The binder, an antibody Fv, covers a surface of a Bacillales NUDIX hydrolase made of one face of a helix, neighbouring strands and the loops beside them. Glutamates are plentiful here, interspersed with a few basic and hydrophobic residues.

The target sequence: MIMPTHIVAVGGIVEDHQGNILLVKTKDGGWVFPGGQVEVGENLTDALFREIEEESGIEVKVSHLIGIYSNTGIHKWYDGVTDVPTKVMLDFVCQPLGGELSVSDETTDSR

The starting design: VH: QVQLLQSGAELVRPGSSVKISCKASGYTFTYYYIHWVKQRPGQGLEWIGQIYPRKDKIHYNGNFRDKATLTADKSSSTAYMHLSSLTSEDSAVYFCARVQYGRGGLAYWGQGTLVTVSA VL: DIQMTQSPASLSVSVGETVTITCRASENIINFLIWYQQKQGKSPQLLVYAADELADGVPSRFSGSGSGTQYSLKINSLQSEDFGSYYCQHRSKKPYTFGAGTKLEIK

Predicted structure:
Amino acid sequence: MIMPTHIVAVGGIVEDHQGNILLVKTKDGGWVFPGGQVEVGENLTDALFREIEEESGIEVKVSHLIGIYSNTGIHKWYDGVTDVPTKVMLDFVCQPLGGELSVSDETTDSR
Amino acid sequence: QVQLLQSGAELVRPGSSVKISCKASGYTFTYYYIHWVKQRPGQGLEWIGQIYPRKDKIHYNGNFRDKATLTADKSSSTAYMHLSSLTSEDSAVYFCARVQYGRGGLAYWGQGTLVTVSA
Amino acid sequence: DIQMTQSPASLSVSVGETVTITCRASENIINFLIWYQQKQGKSPQLLVYAADELADGVPSRFSGSGSGTQYSLKINSLQSEDFGSYYCQHRSKKPYTFGAGTKLEIK
Repeated sequence: MIMPTHIVAVGGIVEDHQGNILLVKTKDGGWVFPGGQVEVGENLTDALFREIEEESGIEVKVSHLIGIYSNTGIHKWYDGVTDVPTKVMLDFVCQPLGGELSVSDETTDSR
Repeated sequence: QVQLLQSGAELVRPGSSVKISCKASGYTFTYYYIHWVKQRPGQGLEWIGQIYPRKDKIHYNGNFRDKATLTADKSSSTAYMHLSSLTSEDSAVYFCARVQYGRGGLAYWGQGTLVTVSA
Repeated sequence: DIQMTQSPASLSVSVGETVTITCRASENIINFLIWYQQKQGKSPQLLVYAADELADGVPSRFSGSGSGTQYSLKINSLQSEDFGSYYCQHRSKKPYTFGAGTKLEIK
């Protein structure tokens, strides 16, 4: 028996008290909000905290949930053959608790 | 549930080395930094450094860069600190500790490992 | 490195009194300030994070305050179990240095 699968992902908008926003740089030079996949058995917000700290060095707490989204339909990977599981995405507003928050779109690459 | 269990006390000679272990249980070891803290008898706390086992990412206090080496064994969920070229200044209790995500700060501490360096 | 200056170094007080311990950072640490309690022979325990947030299980007689470079831990109506040592730590940038500590003793 094959169990149904979904990818669960989390993302965070990290805003400090001055309105600065944390962005992380991808390999191809883009800037995105930090986040990533929730591992099997991992708490959603723990995954968020882990991904943000891993990518930026910033410790955070959750302020509130922005929204829950999913892609629907059948999507193919780069090979044009392999089905990509439906992704459930949860986005949160976060506040920093520690670390050096990068506020420039030019200063910090992802880790 | 979260526990950090450290190896036992060490009595060692000057110039030697020691390796302290910190075995984690009750959580997924690779998802958290392990911090190391020194406390000399009757004195305060000193931050030594941290290790992130998932990526082997390590940060040291500069005062300890030539003294301490942090490693982790993911298969045994154990962090290690190796102290080299021991002197009497290295006689202390050494703690490992872990953060609590979403709150900050070192919420979980090992019981401490006493290292005594004596002739 | 950020230096943390903690005062007083020691304090002798009676049960029921109110105590304030201060911690000064050498630069702005943006409320990334932690307080720990350590009883003799024990590991430190987290009391306060983010300058003013109580850790789980910490009695409300404890409170943290401050901003910028100046921070305080206040203990109202001191209880016998509150004696021990208190340390601040910043988490603004590495290394995450501690204050020198405050020893709180019974009078």

Binder residues are marked VH or VL, and residues without a chain label belong to the target. Numbering is sequential along each chain. All structures and binding effects here are computed, not measured, and may be mistaken.

At the start, VH lies over the helix around R50 and the loop holding E39 and E42, while VL covers E59, K61 and the stretch from P96 to E100. Each candidate makes one edit to the baseline, the best design so far.

## VH Y33W

What does a larger aromatic side chain do at this CDR-H1 position?

Prediction: VH Y33W binds better. The tyrosine rests against E53 in the target's helix. Tryptophan keeps that contact and adds a hydrogen bond to the same glutamate. Its indole offers both a broad surface and an NH donor, which may suit a carboxylate at this distance. The edit joins the baseline.

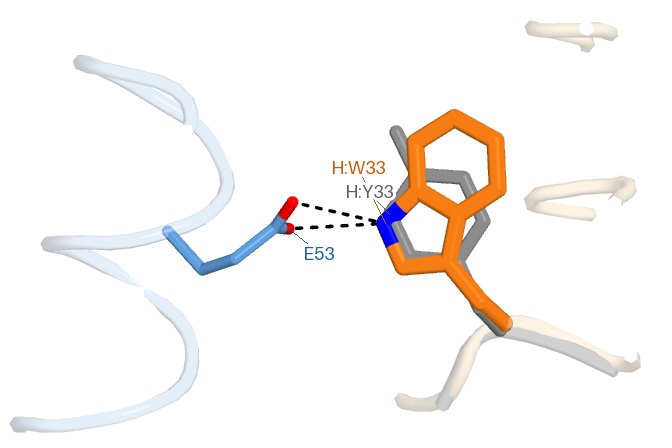
VH Y33W beside target E53, with the old side chain in gray, the new one in orange and target residues in blue. The close-ups each come from a single predicted structure, whose polar contacts are dashed; the text counts only contacts that most of the models share.

## VL F32L

Can leucine stand in for phenylalanine in CDR-L1?

Prediction: with VL F32L, the modelled interaction gets weaker. Phenylalanine lies across P96, L97 and G98, whereas leucine reaches only the latter two. Proline and glycine offer good surfaces for a flat ring, and a smaller, branched side chain probably covers them less well. Phenylalanine stays.

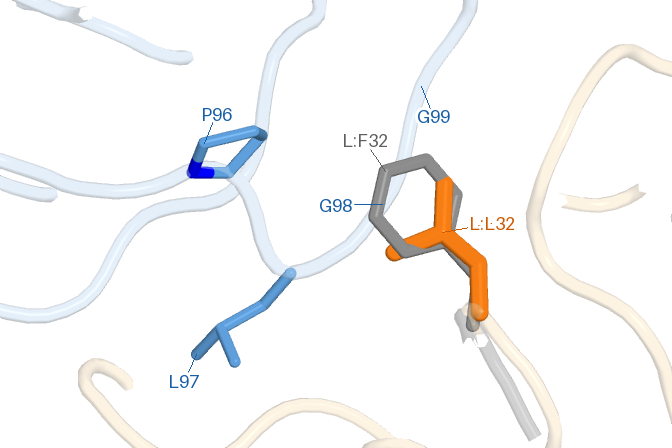
VL F32L with target P96, L97, G98 and G99.

## VH Y101I

What happens when a CDR-H3 tyrosine becomes isoleucine?

Prediction: VH Y101I ranks worse. The tyrosine sits against both F49 and R50 on the helix, and isoleucine retains only F49. A ring can lie along an arginine while also meeting a phenylalanine, so the lost reach to R50 is a plausible cause. The baseline keeps tyrosine.

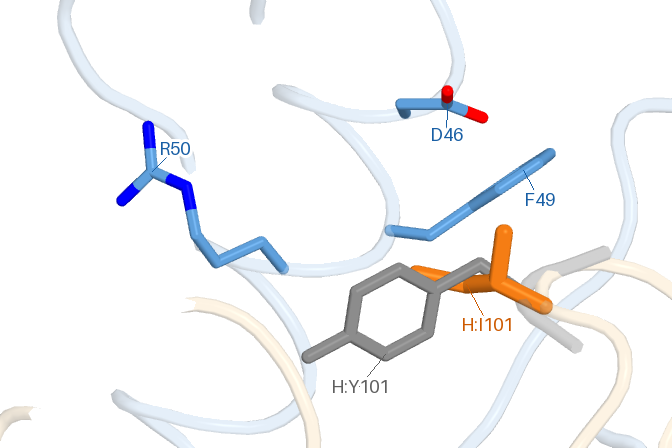
VH Y101I with target D46, F49 and R50.

## VH Y31F

Does the hydroxyl of this CDR-H1 tyrosine matter?

Prediction: VH Y31F ranks about level with the baseline. Phenylalanine nestles against E39, E42 and R50 just as tyrosine does, suggesting that the hydroxyl contributes little. The edit is not carried forward.

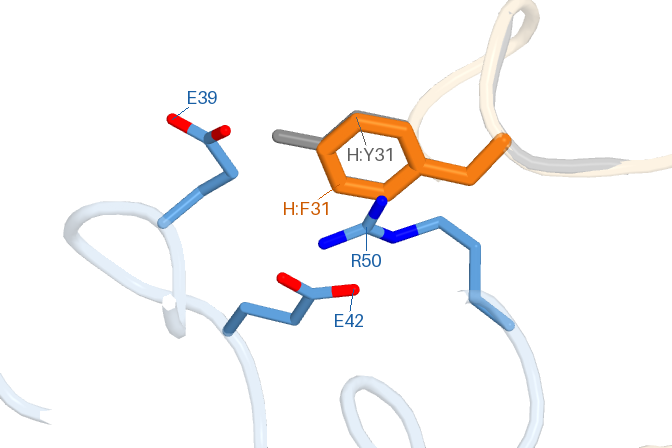
VH Y31F with target E39, E42 and R50.

## VH Y31K

How does a positive charge fare at the same position?

Prediction: VH Y31K leaves the modelled interaction essentially unchanged. Lysine forms salt bridges with E39 and E42 and still lies against E42 and R50. Exposed charge pairs must compete with water, and these may only make up for the missing ring. Tyrosine remains.

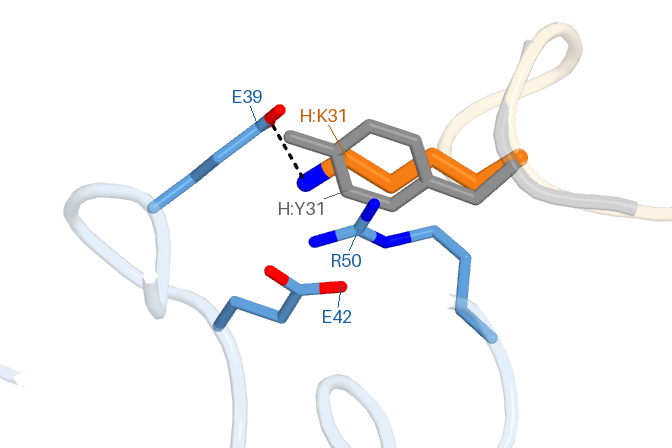
VH Y31K with target E39, E42 and R50.

## VL F32E

What if the CDR-L1 phenylalanine becomes an acid?

Prediction: VL F32E binds far worse. The model finds no reliable placement for this candidate, so its contacts cannot be read. The edit removes the ring covering P96, L97 and G98 and brings a negative charge to a largely nonpolar patch on an acidic target. Either could contribute, and the edit is dropped.

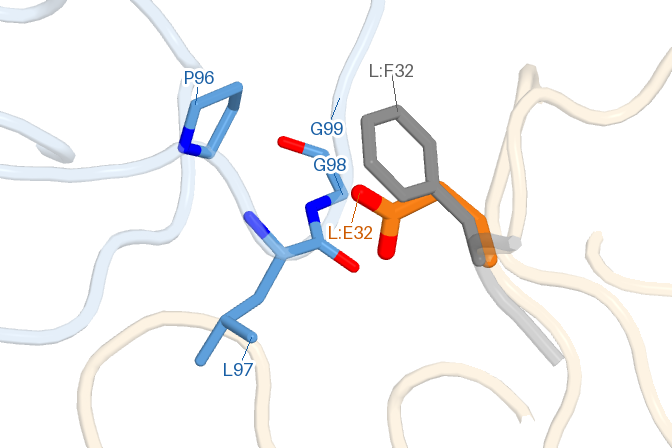
VL F32E, laid onto the earlier design's pose, with target P96, L97, G98 and G99.

## VH Y31S

How does a small polar residue compare with tyrosine in CDR-H1?

Prediction: the modelled interface deteriorates with VH Y31S. Serine only grazes E42 and R50 and no longer reaches E39. Since phenylalanine and lysine both hold their own here, the position seems to need enough length or bulk to span these residues. The baseline is unchanged.

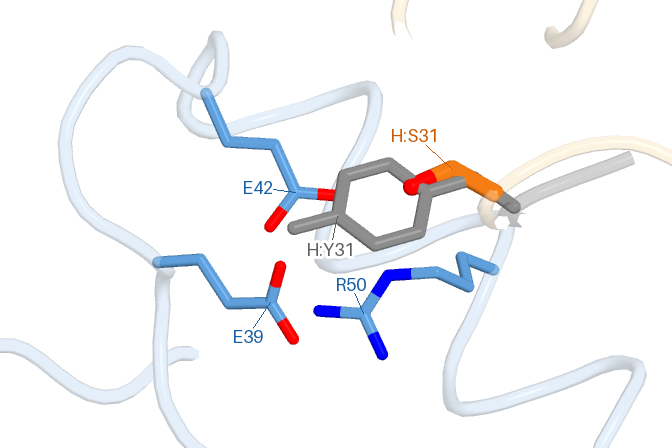
VH Y31S with target E39, E42 and R50.

## VH V99R

What follows from replacing a CDR-H3 valine with arginine?

Prediction: the effect of VH V99R is positive. Valine scarcely reaches E59. Arginine lies against it and forms salt bridges with both E53 and E59, linking the helix to the adjacent strand. A long, positive side chain appears well matched to the space between these acids.

The surroundings adjust too. VH Y101 gains contact with D46 and the framework residue VL Y49 with L97, while VH W33 loses its hydrogen bond to E53. The baseline now carries VH Y33W and VH V99R.

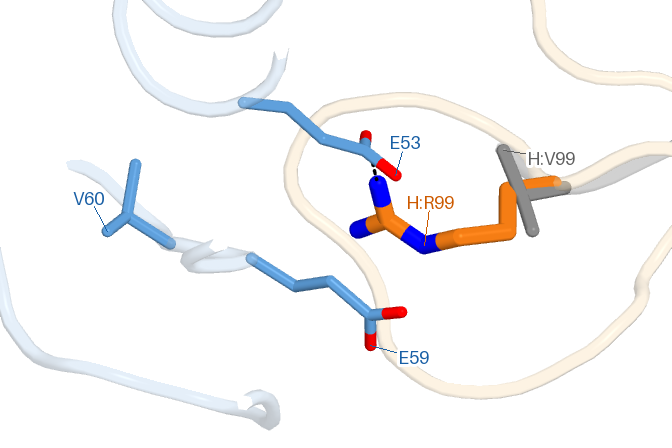
VH V99R with target E53, E59 and V60.

## VL R91Y

Can tyrosine take the place of arginine in CDR-L3?

Prediction: VL R91Y ranks far worse. Arginine makes a salt bridge with E59 and a main-chain hydrogen bond with G99. Tyrosine keeps the main-chain bond, hydrogen bonds to E59 and rests on E59 and G98, but it cannot supply the charge pair.

Elsewhere, VH Y101 leaves D46 and VL S92 loses its backbone bond to E100. VL K94 gains a salt bridge and a backbone hydrogen bond with E100, and VH W33 bonds to E53 again. These gains apparently cannot offset the lost charge and the rearrangement, and arginine stays.

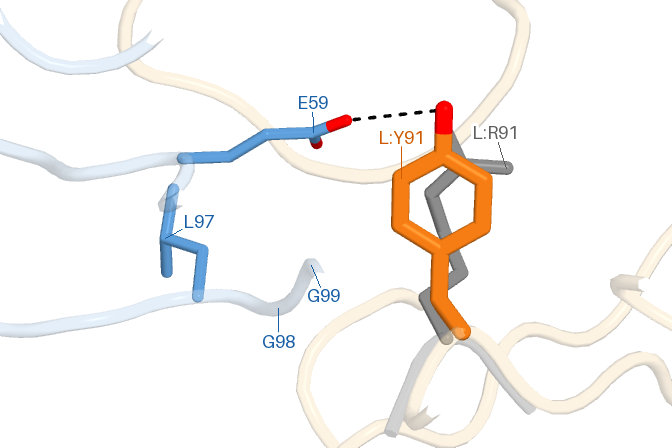
VL R91Y with target E59, L97, G98 and G99.

## VH Y31W

What does the largest aromatic residue do at VH position 31?

Prediction: VH Y31W has a roughly neutral effect. Tryptophan covers E39, E42 and R50 as tyrosine does and extends to G41. Once the side chain spans this patch, extra surface seems to add little. The edit is not adopted.

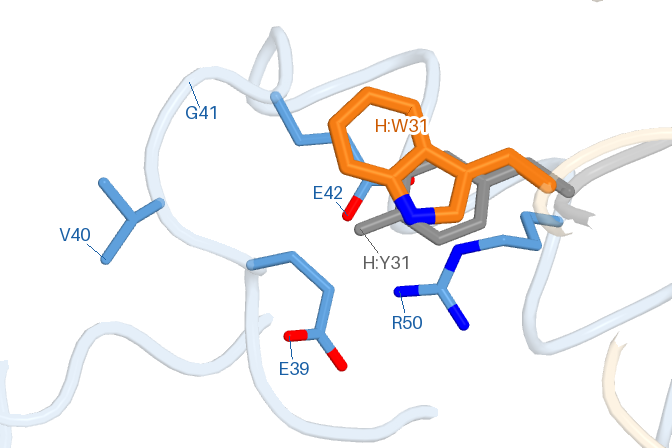
VH Y31W with target E39, V40, G41, E42 and R50.

## VH Y52N

Can asparagine substitute for the tyrosine in CDR-H2?

Prediction: the modelled interaction gets much weaker with VH Y52N. Tyrosine both lies against E54 and hydrogen bonds to it, while the shorter asparagine hardly makes contact. VH K55 also loses its salt bridge to E54, VH K57 its bond to the E54 backbone, and VL Y49 its contact with L97. VH R54 gains a salt bridge with E51. The ring may help position the whole loop around E54, and it is retained.

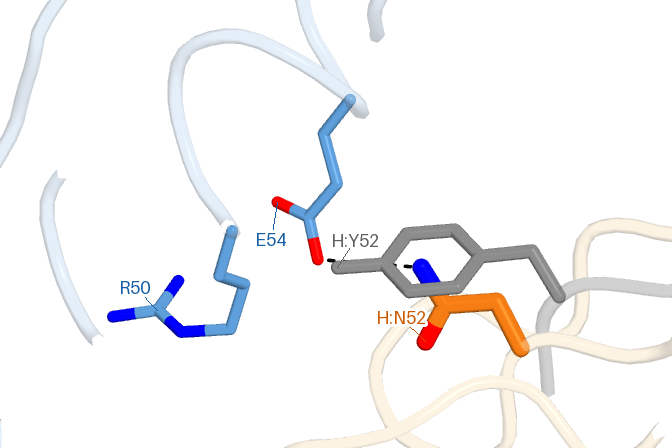
VH Y52N with target R50 and E54.

## VH Y52R

How does arginine fare at that CDR-H2 position?

Prediction: VH Y52R binds worse. Arginine lies against E54 and replaces tyrosine's hydrogen bond with a salt bridge. However, VH K55 gives up E54 and pairs with D105, VH K57 gains a bond to the V103 backbone, and VH W33 stops resting on E53. The new charge pair seems to displace an existing one. Like asparagine, arginine disturbs the arrangement around E54, so tyrosine stays.

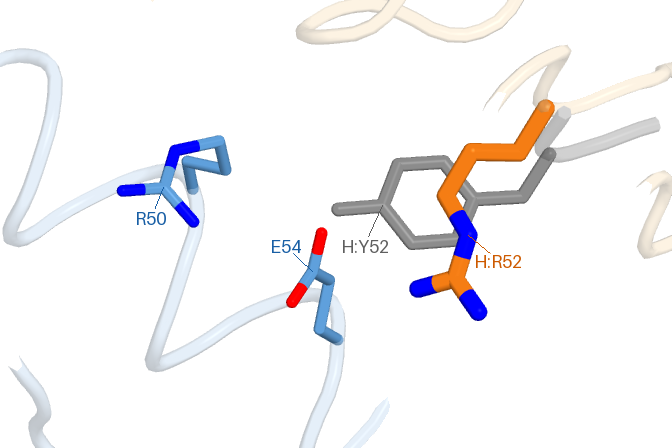
VH Y52R with target R50 and E54.

## VL F32Y

What does adding a hydroxyl to the CDR-L1 ring do?

Prediction: VL F32Y ranks about the same as the baseline. Phenylalanine now touches L101 as well as P96, L97 and G98, and tyrosine keeps all but L101. Set beside the leucine and glutamate candidates, this suggests that the aromatic ring is what counts. The baseline keeps phenylalanine.

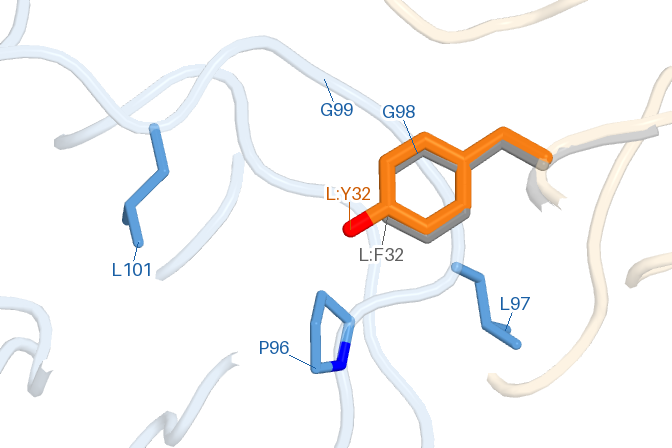
VL F32Y with target P96, L97, G98, G99 and L101.

## VL Y96F

What does removing a hydroxyl do in CDR-L3?

Prediction: with VL Y96F, the modelled interface holds steady. Tyrosine only brushes E59 and G99, and phenylalanine brushes E59 alone. With so little contact, the hydroxyl probably has little to contribute. The edit is set aside.

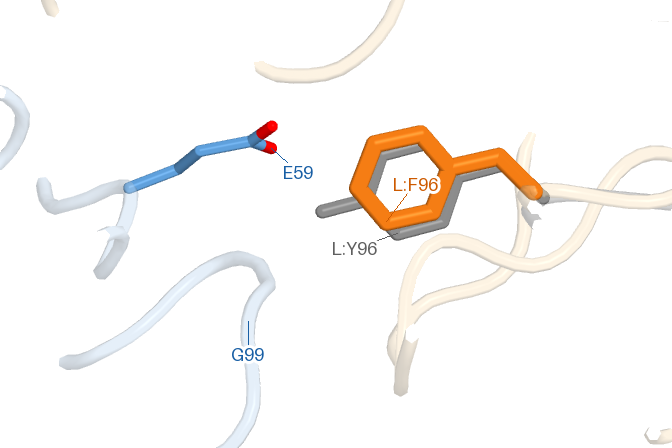
VL Y96F with target E59 and G99.

## VH Y31H

How does a smaller, polar ring behave at VH position 31?

Prediction: VH Y31H binds about as well as the baseline. Histidine preserves the contacts with E39, E42 and R50 and adds hydrogen bonds to both glutamates. As with lysine, new polar links bring no clear gain, perhaps because water serves these acids equally well. Tyrosine remains.

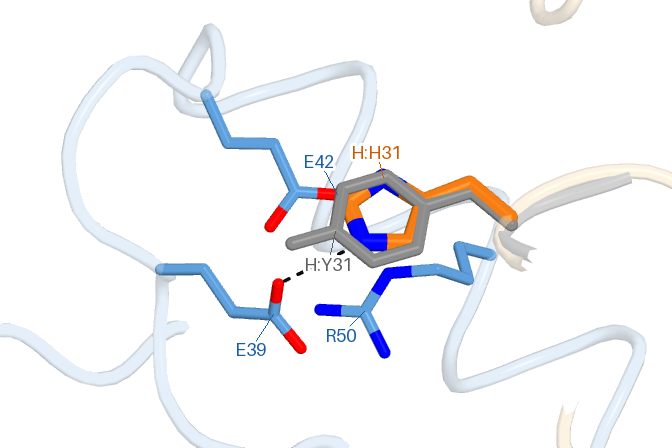
VH Y31H with target E39, E42 and R50.

## VL R91I

What if the CDR-L3 arginine becomes a branched hydrophobic residue?

Prediction: the effect of VL R91I is negative. Isoleucine keeps the main-chain bond with G99 and rests on G98, but the E59 salt bridge disappears. VL Y49 loses L97, and VH W33 trades its packing against E53 for a hydrogen bond. The missing charge is the likely common factor with the tyrosine candidate, though the contacts do not clearly explain why isoleucine costs less. Arginine stays.

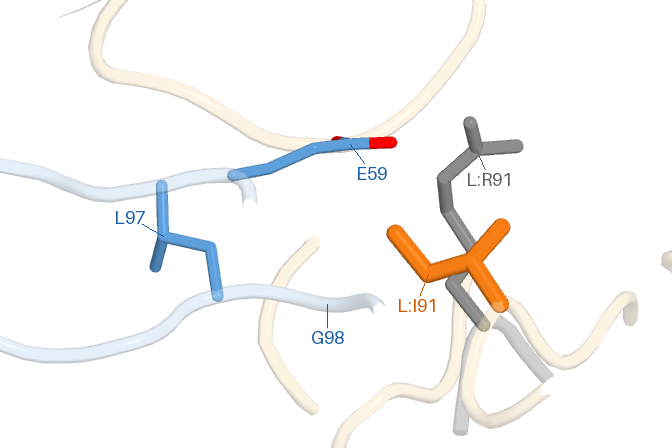
VL R91I with target E59, L97 and G98.

## VL R91D

What does reversing the charge at this position do?

Prediction: VL R91D ranks far worse. No dependable arrangement of the complex emerges, so there are no new contacts to interpret. Aspartate cannot form arginine's salt bridge with E59 and would be expected to repel that glutamate. The edit is dropped.

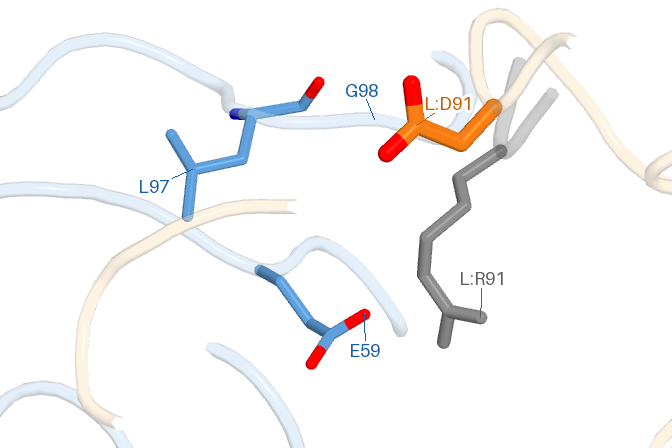
VL R91D with target E59, L97 and G98.

## The resulting design

The best design overall carries VH Y33W and VH V99R. It is predicted to bind far better than the starting design, and its interface is modelled with confidence.

Its sequence: VH: QVQLLQSGAELVRPGSSVKISCKASGYTFTYYWIHWVKQRPGQGLEWIGQIYPRKDKIHYNGNFRDKATLTADKSSSTAYMHLSSLTSEDSAVYFCARRQYGRGGLAYWGQGTLVTVSA VL: DIQMTQSPASLSVSVGETVTITCRASENIINFLIWYQQKQGKSPQLLVYAADELADGVPSRFSGSGSGTQYSLKINSLQSEDFGSYYCQHRSKKPYTFGAGTKLEIK

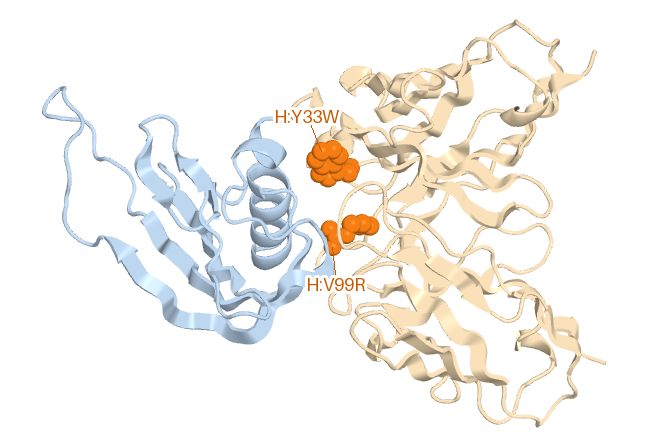
The whole final complex, with the target in pale blue, the binder in pale orange and the side chains that differ from the start as orange spheres.

## What this target wants

The predictions favor long, positive side chains at the acidic centre of the site: arginine at VH 99 to bridge E53 and E59, and arginine at VL 91 to pair with E59.

Around that centre they favor aromatic rings: tryptophan at VH 33 against E53, tyrosine at VH 52 on E54, tyrosine at VH 101 across D46, F49 and R50, and phenylalanine or tyrosine at VL 32 over P96 to G98. VH 31 accepts varied chemistry, provided the side chain is large enough to span E39, E42 and R50.

They disfavor acids at VL 32 and VL 91, neutral replacements for VL R91, and smaller, nonaromatic residues in place of the contacting rings. An added salt bridge or hydrogen bond is not enough in itself: it brings no predicted gain at VH 31, and at VH 52 it comes with a disrupted set of neighbouring contacts and weaker modelled binding.